The target is Mu-like prophage protein gp16.

Target sequence: MKSKYIKLIHIAKSQLNLDDDTYRHLLLNITKKTSTKDMTVWELEKILNNFKSKGFKVKSSKKTGKITATEPVHKKIRSLWLALADAGEIKNRSEKAINSYVKRITGVEVMDWLTKKQARVVIESLKSWQARI

Starting antibody Fv, numbered sequentially along each chain: VH: DVQLQESGPSLVKPSQTLSLTCSVTGDSITDKEWSWIRKFPGNRLEYMGYVVLEGLTLYNPSLKSRISITRDTSKNQYYLDLNSVTTEDTATYYCANLIKDYWGQGTLVTVSA VL: DIVLTQSPATLSVTPGNSVSLSCRASQSVSILLHWYQQKSHESPRLLIKAISTRLSGIPSRFSGSGSGTDFTLSINSVETEDFGMYFCQQASGPDITFGGGTKLEIK

Folding the sequences together gives this model.
Amino acid sequence: MKSKYIKLIHIAKSQLNLDDDTYRHLLLNITKKTSTKDMTVWELEKILNNFKSKGFKVKSSKKTGKITATEPVHKKIRSLWLALADAGEIKNRSEKAINSYVKRITGVEVMDWLTKKQARVVIESLKSWQARI
Amino acid sequence: DVQLQESGPSLVKPSQTLSLTCSVTGDSITDKEWSWIRKFPGNRLEYMGYVVLEGLTLYNPSLKSRISITRDTSKNQYYLDLNSVTTEDTATYYCANLIKDYWGQGTLVTVSA
Amino acid sequence: DIVLTQSPATLSVTPGNSVSLSCRASQSVSILLHWYQQKSHESPRLLIKAISTRLSGIPSRFSGSGSGTDFTLSINSVETEDFGMYFCQQASGPDITFGGGTKLEIK
Repeated sequence: MKSKYIKLIHIAKSQLNLDDDTYRHLLLNITKKTSTKDMTVWELEKILNNFKSKGFKVKSSKKTGKITATEPVHKKIRSLWLALADAGEIKNRSEKAINSYVKRITGVEVMDWLTKKQARVVIESLKSWQARI
Repeated sequence: DVQLQESGPSLVKPSQTLSLTCSVTGDSITDKEWSWIRKFPGNRLEYMGYVVLEGLTLYNPSLKSRISITRDTSKNQYYLDLNSVTTEDTATYYCANLIKDYWGQGTLVTVSA
Repeated sequence: DIVLTQSPATLSVTPGNSVSLSCRASQSVSILLHWYQQKSHESPRLLIKAISTRLSGIPSRFSGSGSGTDFTLSINSVETEDFGMYFCQQASGPDITFGGGTKLEIK
């Protein structure tokens, strides 16, 4: 019951590649709580539905579910960000800094909310920045 | 050898759209950053923005929704449209690739009644 | 936006003497700080990329230095061909900006 929902929420956090700050902000916005331990089944279901709307796919017991891989475009954005940091261009490696950049490029507040087209714009802008090195 | 050549009107009236073409020879405009830069009277340079992929652009926020940069890869050209111009838009306009240090010769556009 | 402030606005020098041109950033700039030269009736030309890397064909009398918010273009033993406008430019992030320029003229 509750333990199943909590497990799925933790899998979704991992699959969506959410850092702790972003994850807890989402929980707070949806339920006004920061820990799944303190939530009712109803609150846990609201969080899970929110994560499903962001692309989380439940791997069911072999029915229709397949756990989608971590979003490749988010991994690419993070990889490019970290490469720029390794090159000395970026001091702040955090998800918050990535989201600030995403907002500057697309107007979208967090990387998790990018459409495929918007994510491609972000990726190309980071590639252009990298090409200047 | 790569050459960039700006073309378009030298005189534009206030409130109209300034439209310029950059013709590129010796290199393809695909997958590379291609920019517009302008130089005001008094020698101040302003980076206006770039295009890399069709529909993928980045603009100087000070130009907001007035600017559009587009390209036509079949003609190896890219374009600047600047809407609702005022006399403050009078400048020499350059097309450029800053990574490769390619610059056009520049074209003076005067905005006046 | 990162504002680049160049000083002095005009610098008069006798050929053979050395000069330093200043570029100050409103906030810390990493490695993508470049120097351009523009002579009368010409397009800008890149001299120094990434603070201190001189491009092929640029005379060794040109050098760049600095970090953080303070950057310098040095010209040792200025020659008459060196007069013109000099611009710093930063290219870190989405918002590329240029300095206001320094005019180098022969005294």

Nothing here is measured: all structures and binding effects are computational predictions.

## Light-chain position 30

What does S to G at light-chain position 30 do to binding? This CDR-L1 serine hydrogen-bonds to E89, in a target loop, and rests against it.

It is predicted to enhance binding, and this mutant becomes the baseline. The glycine only grazes the target's G88 and E89. Since a hydrogen bond is lost, contacts do not explain the gain; a smaller, more flexible residue may let the two loops settle together.

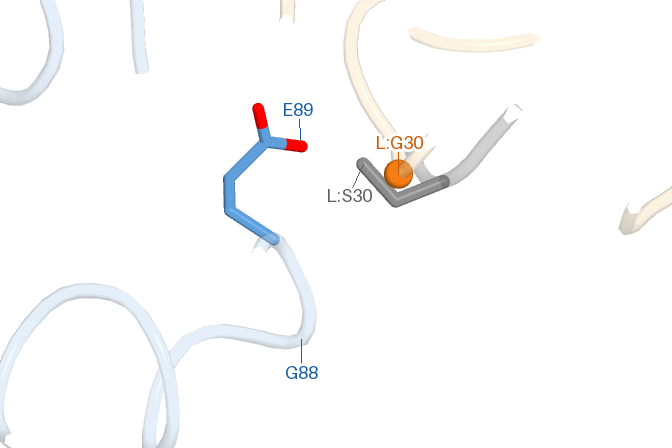
Light-chain S to G at position 30 near G88 and E89, with the old side chain gray, the new one orange and target residues blue. Here and below, any dashes link polar atoms that lie close in one sampled model; only those that persist from model to model count as bonds in the text.

## Heavy-chain 50 and light-chain 30

Would Y to I at heavy-chain position 50, with G to L at light-chain position 30, mature affinity? The CDR-H2 tyrosine lightly touches the target's S125, S128 and R132, and the glycine grazes G88 and E89.

No, predicted affinity erodes, and the baseline stays. The isoleucine just reaches S128, while the leucine lies against E89 and K91. A greasy side chain may suit those charged neighbors poorly, but either mutation could be responsible.

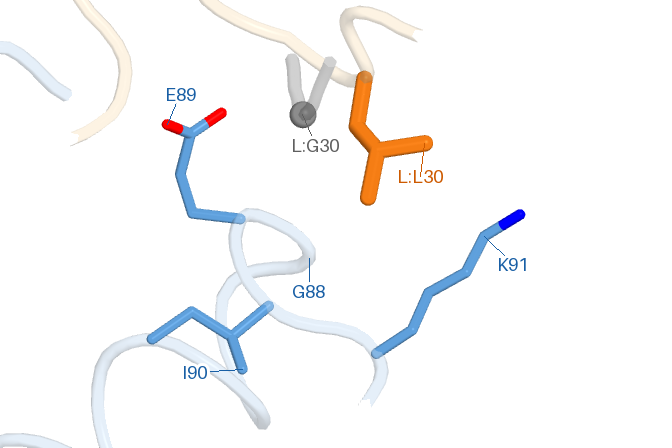
Light-chain G to L at position 30, with target G88, E89, I90 and K91.

## Heavy-chain position 58

Would the antibody bind better or worse after L to I at heavy-chain position 58? This CDR-H2 leucine brushes the target's R104 and I105.

Better, by prediction, so the mutation joins the baseline. The isoleucine brushes the same residues and S125, while heavy-chain K32 now meets the target's S128, and heavy-chain V52 and L53 meet E124. Branching nearer the backbone may help seat the heavy chain along that helix.

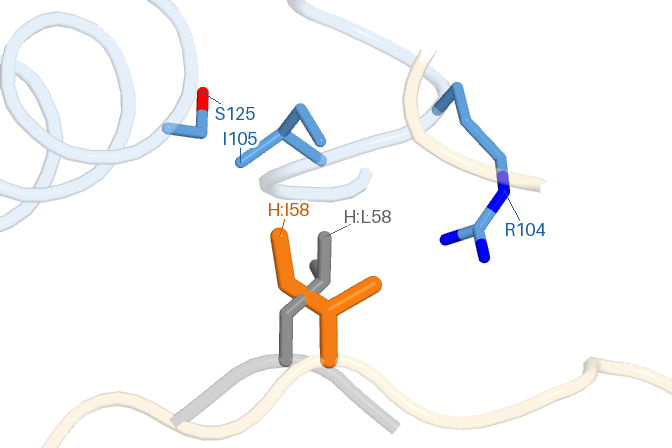
Heavy-chain L to I at position 58, with target R104, I105 and S125.

## Light-chain position 95

Is the interaction likely to be reinforced by D to A at light-chain position 95? This CDR-L3 aspartate forms a salt bridge with the target's R104.

No, it is predicted to be undermined, and the aspartate stays. Alanine hardly reaches R104, which pairs with light-chain D1 instead, and heavy-chain K32 loses its salt bridge to the target's E124. The substitute pairing apparently cannot replace the negative charge at position 95.

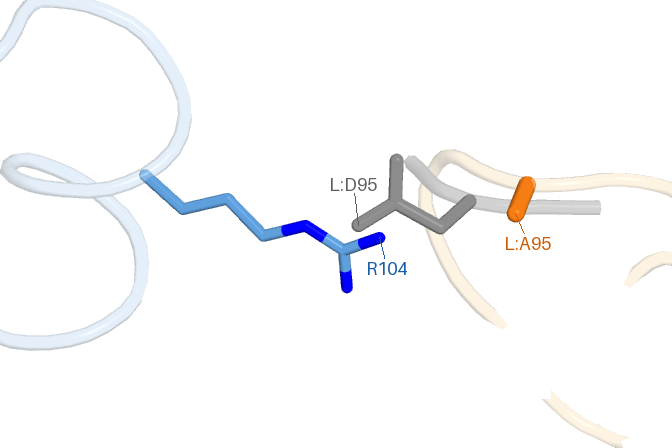
Light-chain D to A at position 95, with target R104.

## Light-chain positions 32 and 94

What do L to Y at position 32 and P to A at position 94, both light-chain, do to binding? The CDR-L1 leucine nestles against the target's E89, R132 and I133, with a backbone hydrogen bond to E89. The CDR-L3 proline sits against Y101, R104 and I105.

They severely impair predicted binding, and neither is kept. The alanine retains the proline's partners, but the tyrosine loses E89 and R132 and lies against W129 and I133. The ring may be too bulky, though this pair alone cannot assign blame.

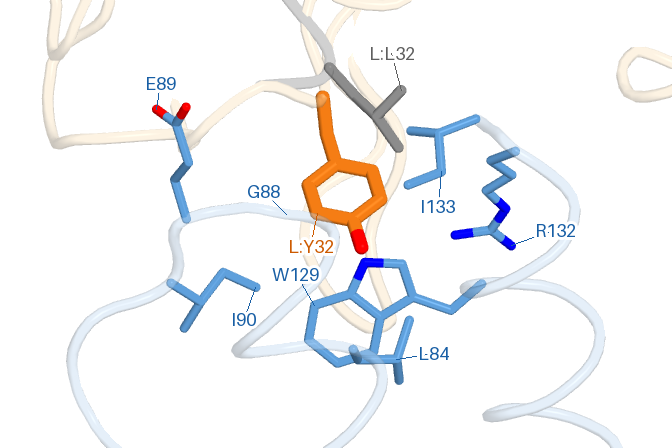
Light-chain L to Y at position 32, with target residues including E89, W129, R132 and I133.

## Heavy-chain position 54

Would E to G at heavy-chain position 54 count as affinity-maturing? This CDR-H2 glutamate has no lasting contact with the target.

No, predicted affinity stays about flat, and the baseline is unchanged. The glycine skims the target's E124, and heavy-chain K32 loses its salt bridge to that residue. The glutamate probably contributes little.

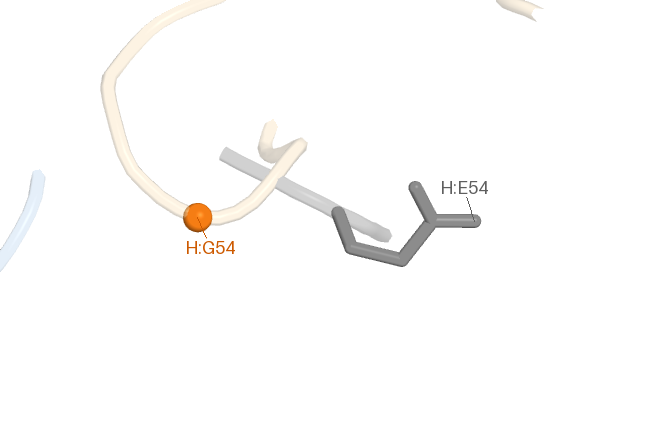
Heavy-chain E to G at position 54, with the old binder laid onto the new pose and no target residue close enough to draw.

## Light-chain position 95 again

Would binding be better or worse after D to N at light-chain position 95? The aspartate pairs with the target's R104, and asparagine is similar in shape but neutral.

Worse, the prediction says, so the aspartate remains. Asparagine makes no stable target contact, and the backbone hydrogen bond from heavy-chain Y59 to R104 also disappears. Together with the alanine mutant, this suggests that the charge is what matters.

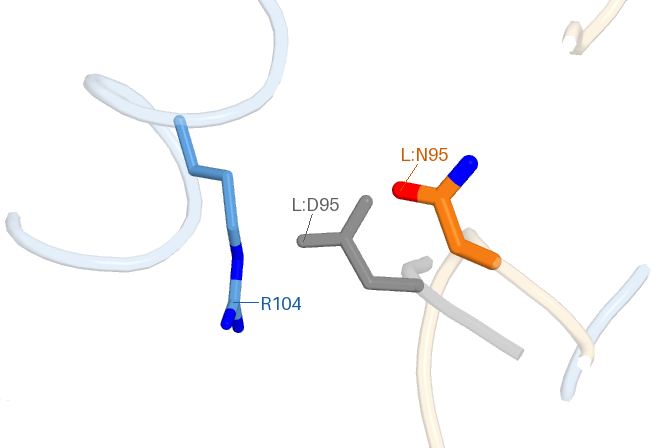
Light-chain D to N at position 95, with target R104.

## Light-chain position 32

Is the interaction likely to be reinforced by L to Y at light-chain position 32 alone? The leucine touches the target's E89, R132 and I133.

No, it is predicted to be badly undermined, and the leucine stays. The complex cannot be modelled reliably, so new contacts are unknown. Tyrosine alone is enough for a large loss, probably because the space is too tight. The separate effect of alanine at light-chain position 94 remains unknown.

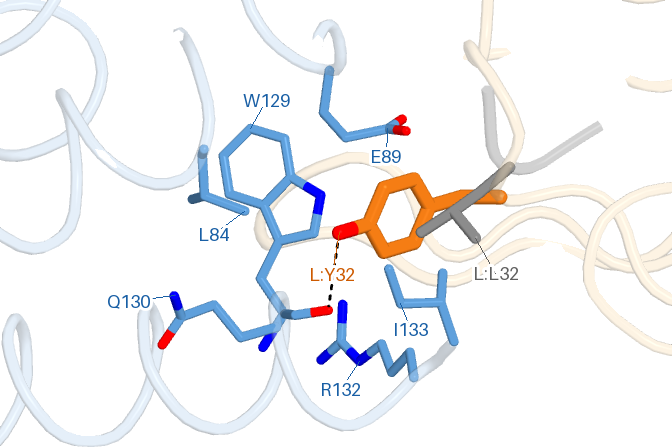
Light-chain L to Y at position 32, with target L84, E89, W129, Q130, R132 and I133.

## Light-chain position 91

What does A to L at light-chain position 91 do to binding? This CDR-L3 alanine hydrogen-bonds to the target's R132 through its backbone.

It leaves predicted binding about the same and is not carried forward. Leucine keeps the bond and adds side-chain contact with R132. The backbone seems to do the useful work here.

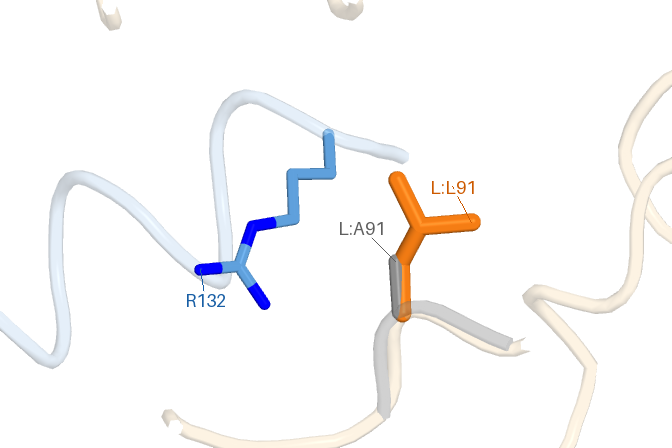
Light-chain A to L at position 91, with target R132.

## Heavy-chain 50 and light-chain 93

Would Y to A at heavy-chain position 50, with G to R at light-chain position 93, mature affinity? In the current baseline both hydrogen-bond to the target's R132, the CDR-L3 glycine through its backbone.

No, predicted affinity erodes sharply, and both are dropped. No trustworthy binding arrangement emerges. Alanine removes a hydrogen-bonding ring, and arginine brings bulk and positive charge toward R132. Either or both could be the cause.

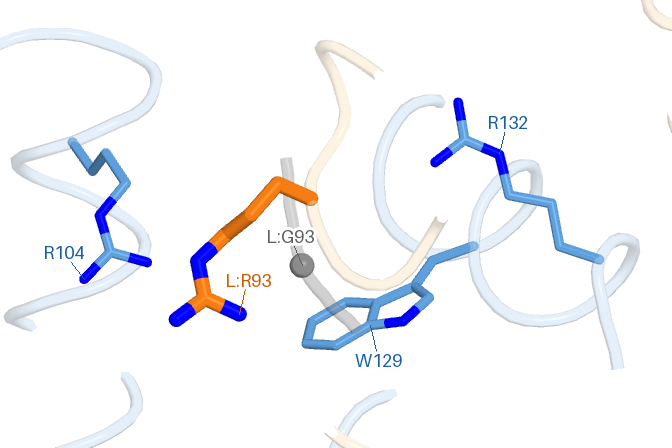
Light-chain G to R at position 93, with target R104, W129 and R132.

## Heavy-chain position 52

Would the antibody bind better or worse after V to N at heavy-chain position 52? This CDR-H2 valine leans on the target's E124.

Neither: predicted binding is similar, so valine stays. Asparagine only skims E124 and S128. Heavy-chain Y50 gains contact with S128, while heavy-chain K32 and L53 lose their hold on E124. The position seems to tolerate a modest side chain, polar or not.

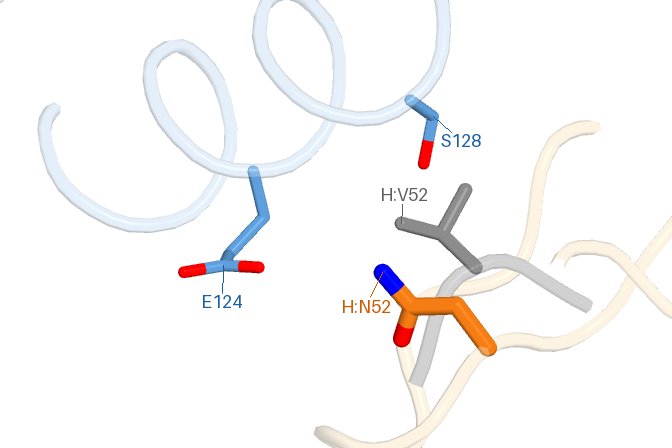
Heavy-chain V to N at position 52, with target E124 and S128.

## Heavy-chain positions 32 and 53

Is the interaction likely to be reinforced by K to L at position 32 and L to S at position 53, both heavy-chain? The CDR-H1 lysine forms a salt bridge with the target's E124 and touches S128. The CDR-H2 leucine rests against E124.

Yes, it is predicted to be reinforced, and both enter the baseline. The new leucine grazes the target's A131, and the serine hydrogen-bonds to E124. A hydroxyl plausibly suits that carboxylate better than a hydrocarbon does, offsetting the lost salt bridge, but neither mutation can be credited alone.

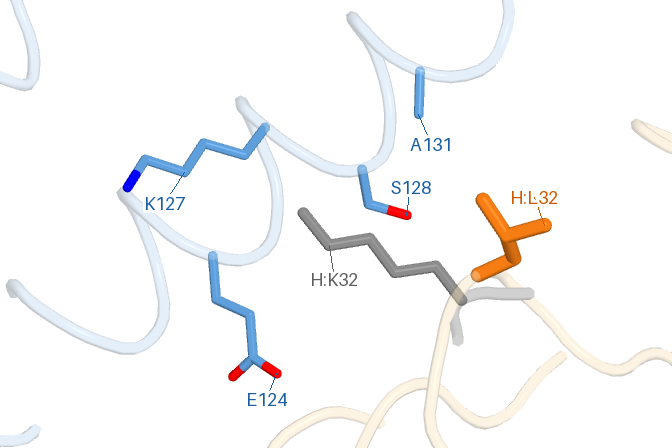
Heavy-chain K to L at position 32, with target E124, K127, S128 and A131.

## Light-chain position 91 again

What does A to W at light-chain position 91 do to binding? The alanine's backbone hydrogen-bonds to the target's R132.

It is predicted to impair binding, so alanine stays. Tryptophan keeps the bond and lies against R132, but heavy-chain E33 loses close packing with the target's S128 and R132, as does light-chain I31 with G88. Since leucine is tolerated, the larger ring probably crowds the site.

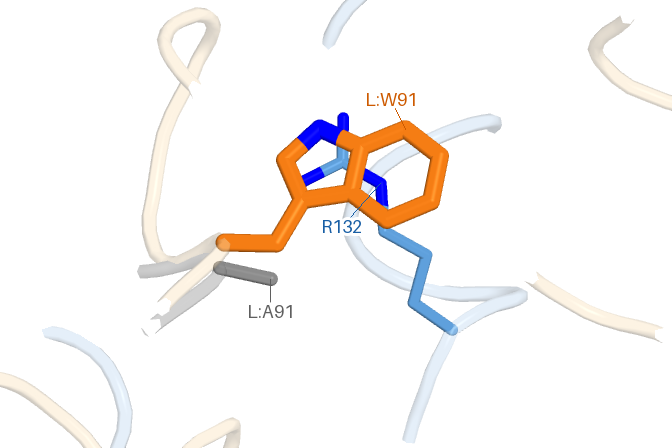
Light-chain A to W at position 91, with target R132.

## Light-chain position 30 again

Would G to K at light-chain position 30 be affinity-maturing? The glycine has only glancing contact with the target's G88 and E89.

No, predicted affinity erodes, and glycine stays. Lysine reaches E89 but also presses against the target's K91, bringing like charges together. Repulsion may contribute, and glycine's advantage over serine suggests that a side chain is itself unhelpful here.

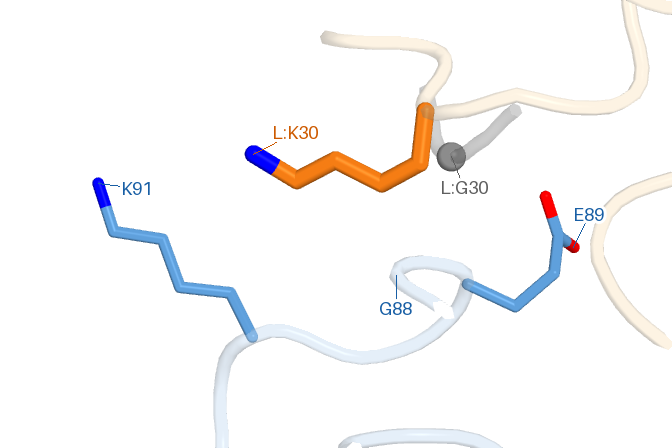
Light-chain G to K at position 30, with target G88, E89 and K91.

## What the target wants

The best design carries light-chain G30 and heavy-chain L32, S53 and I58. It is predicted to bind far better than the starting antibody, with a confidently modelled interface.

Final sequence: VH: DVQLQESGPSLVKPSQTLSLTCSVTGDSITDLEWSWIRKFPGNRLEYMGYVVSEGLTIYNPSLKSRISITRDTSKNQYYLDLNSVTTEDTATYYCANLIKDYWGQGTLVTVSA VL: DIVLTQSPATLSVTPGNSVSLSCRASQSVGILLHWYQQKSHESPRLLIKAISTRLSGIPSRFSGSGSGTDFTLSINSVETEDFGMYFCQQASGPDITFGGGTKLEIK

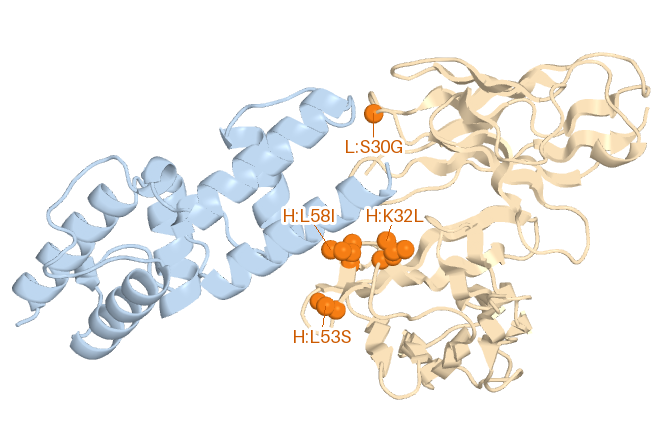
The whole final complex, with the target pale blue, the binder pale orange and side chains that differ from the start as orange spheres.

The predictions favor surrounding the target's R132. Heavy-chain E33 supplies a negative charge, heavy-chain Y50 a hydrogen bond, and the backbones of light-chain A91 and G93 further hydrogen bonds. Heavy-chain I99 and light-chain I96 lie against it. Light-chain position 91 tolerates leucine but gains nothing from it.

At the target's R104, they favor the negative charge of light-chain D95, with light-chain P94 covering Y101, R104 and I105. At the target's E89 loop, they favor glycine at light-chain position 30 and leucine at 32. Along the helix bearing the target's E124, the favored heavy chain offers a hydroxyl at position 53, paired with leucine at 32, and isoleucine at 58; positions 52 and 54 appear more forgiving.

In the light chain, the predictions argue against tyrosine at 32, tryptophan at 91, lysine at 30 and a neutral residue at 95. They also disfavor arginine at light-chain 93 combined with alanine at heavy-chain 50, and leucine at light-chain 30 combined with isoleucine at heavy-chain 50.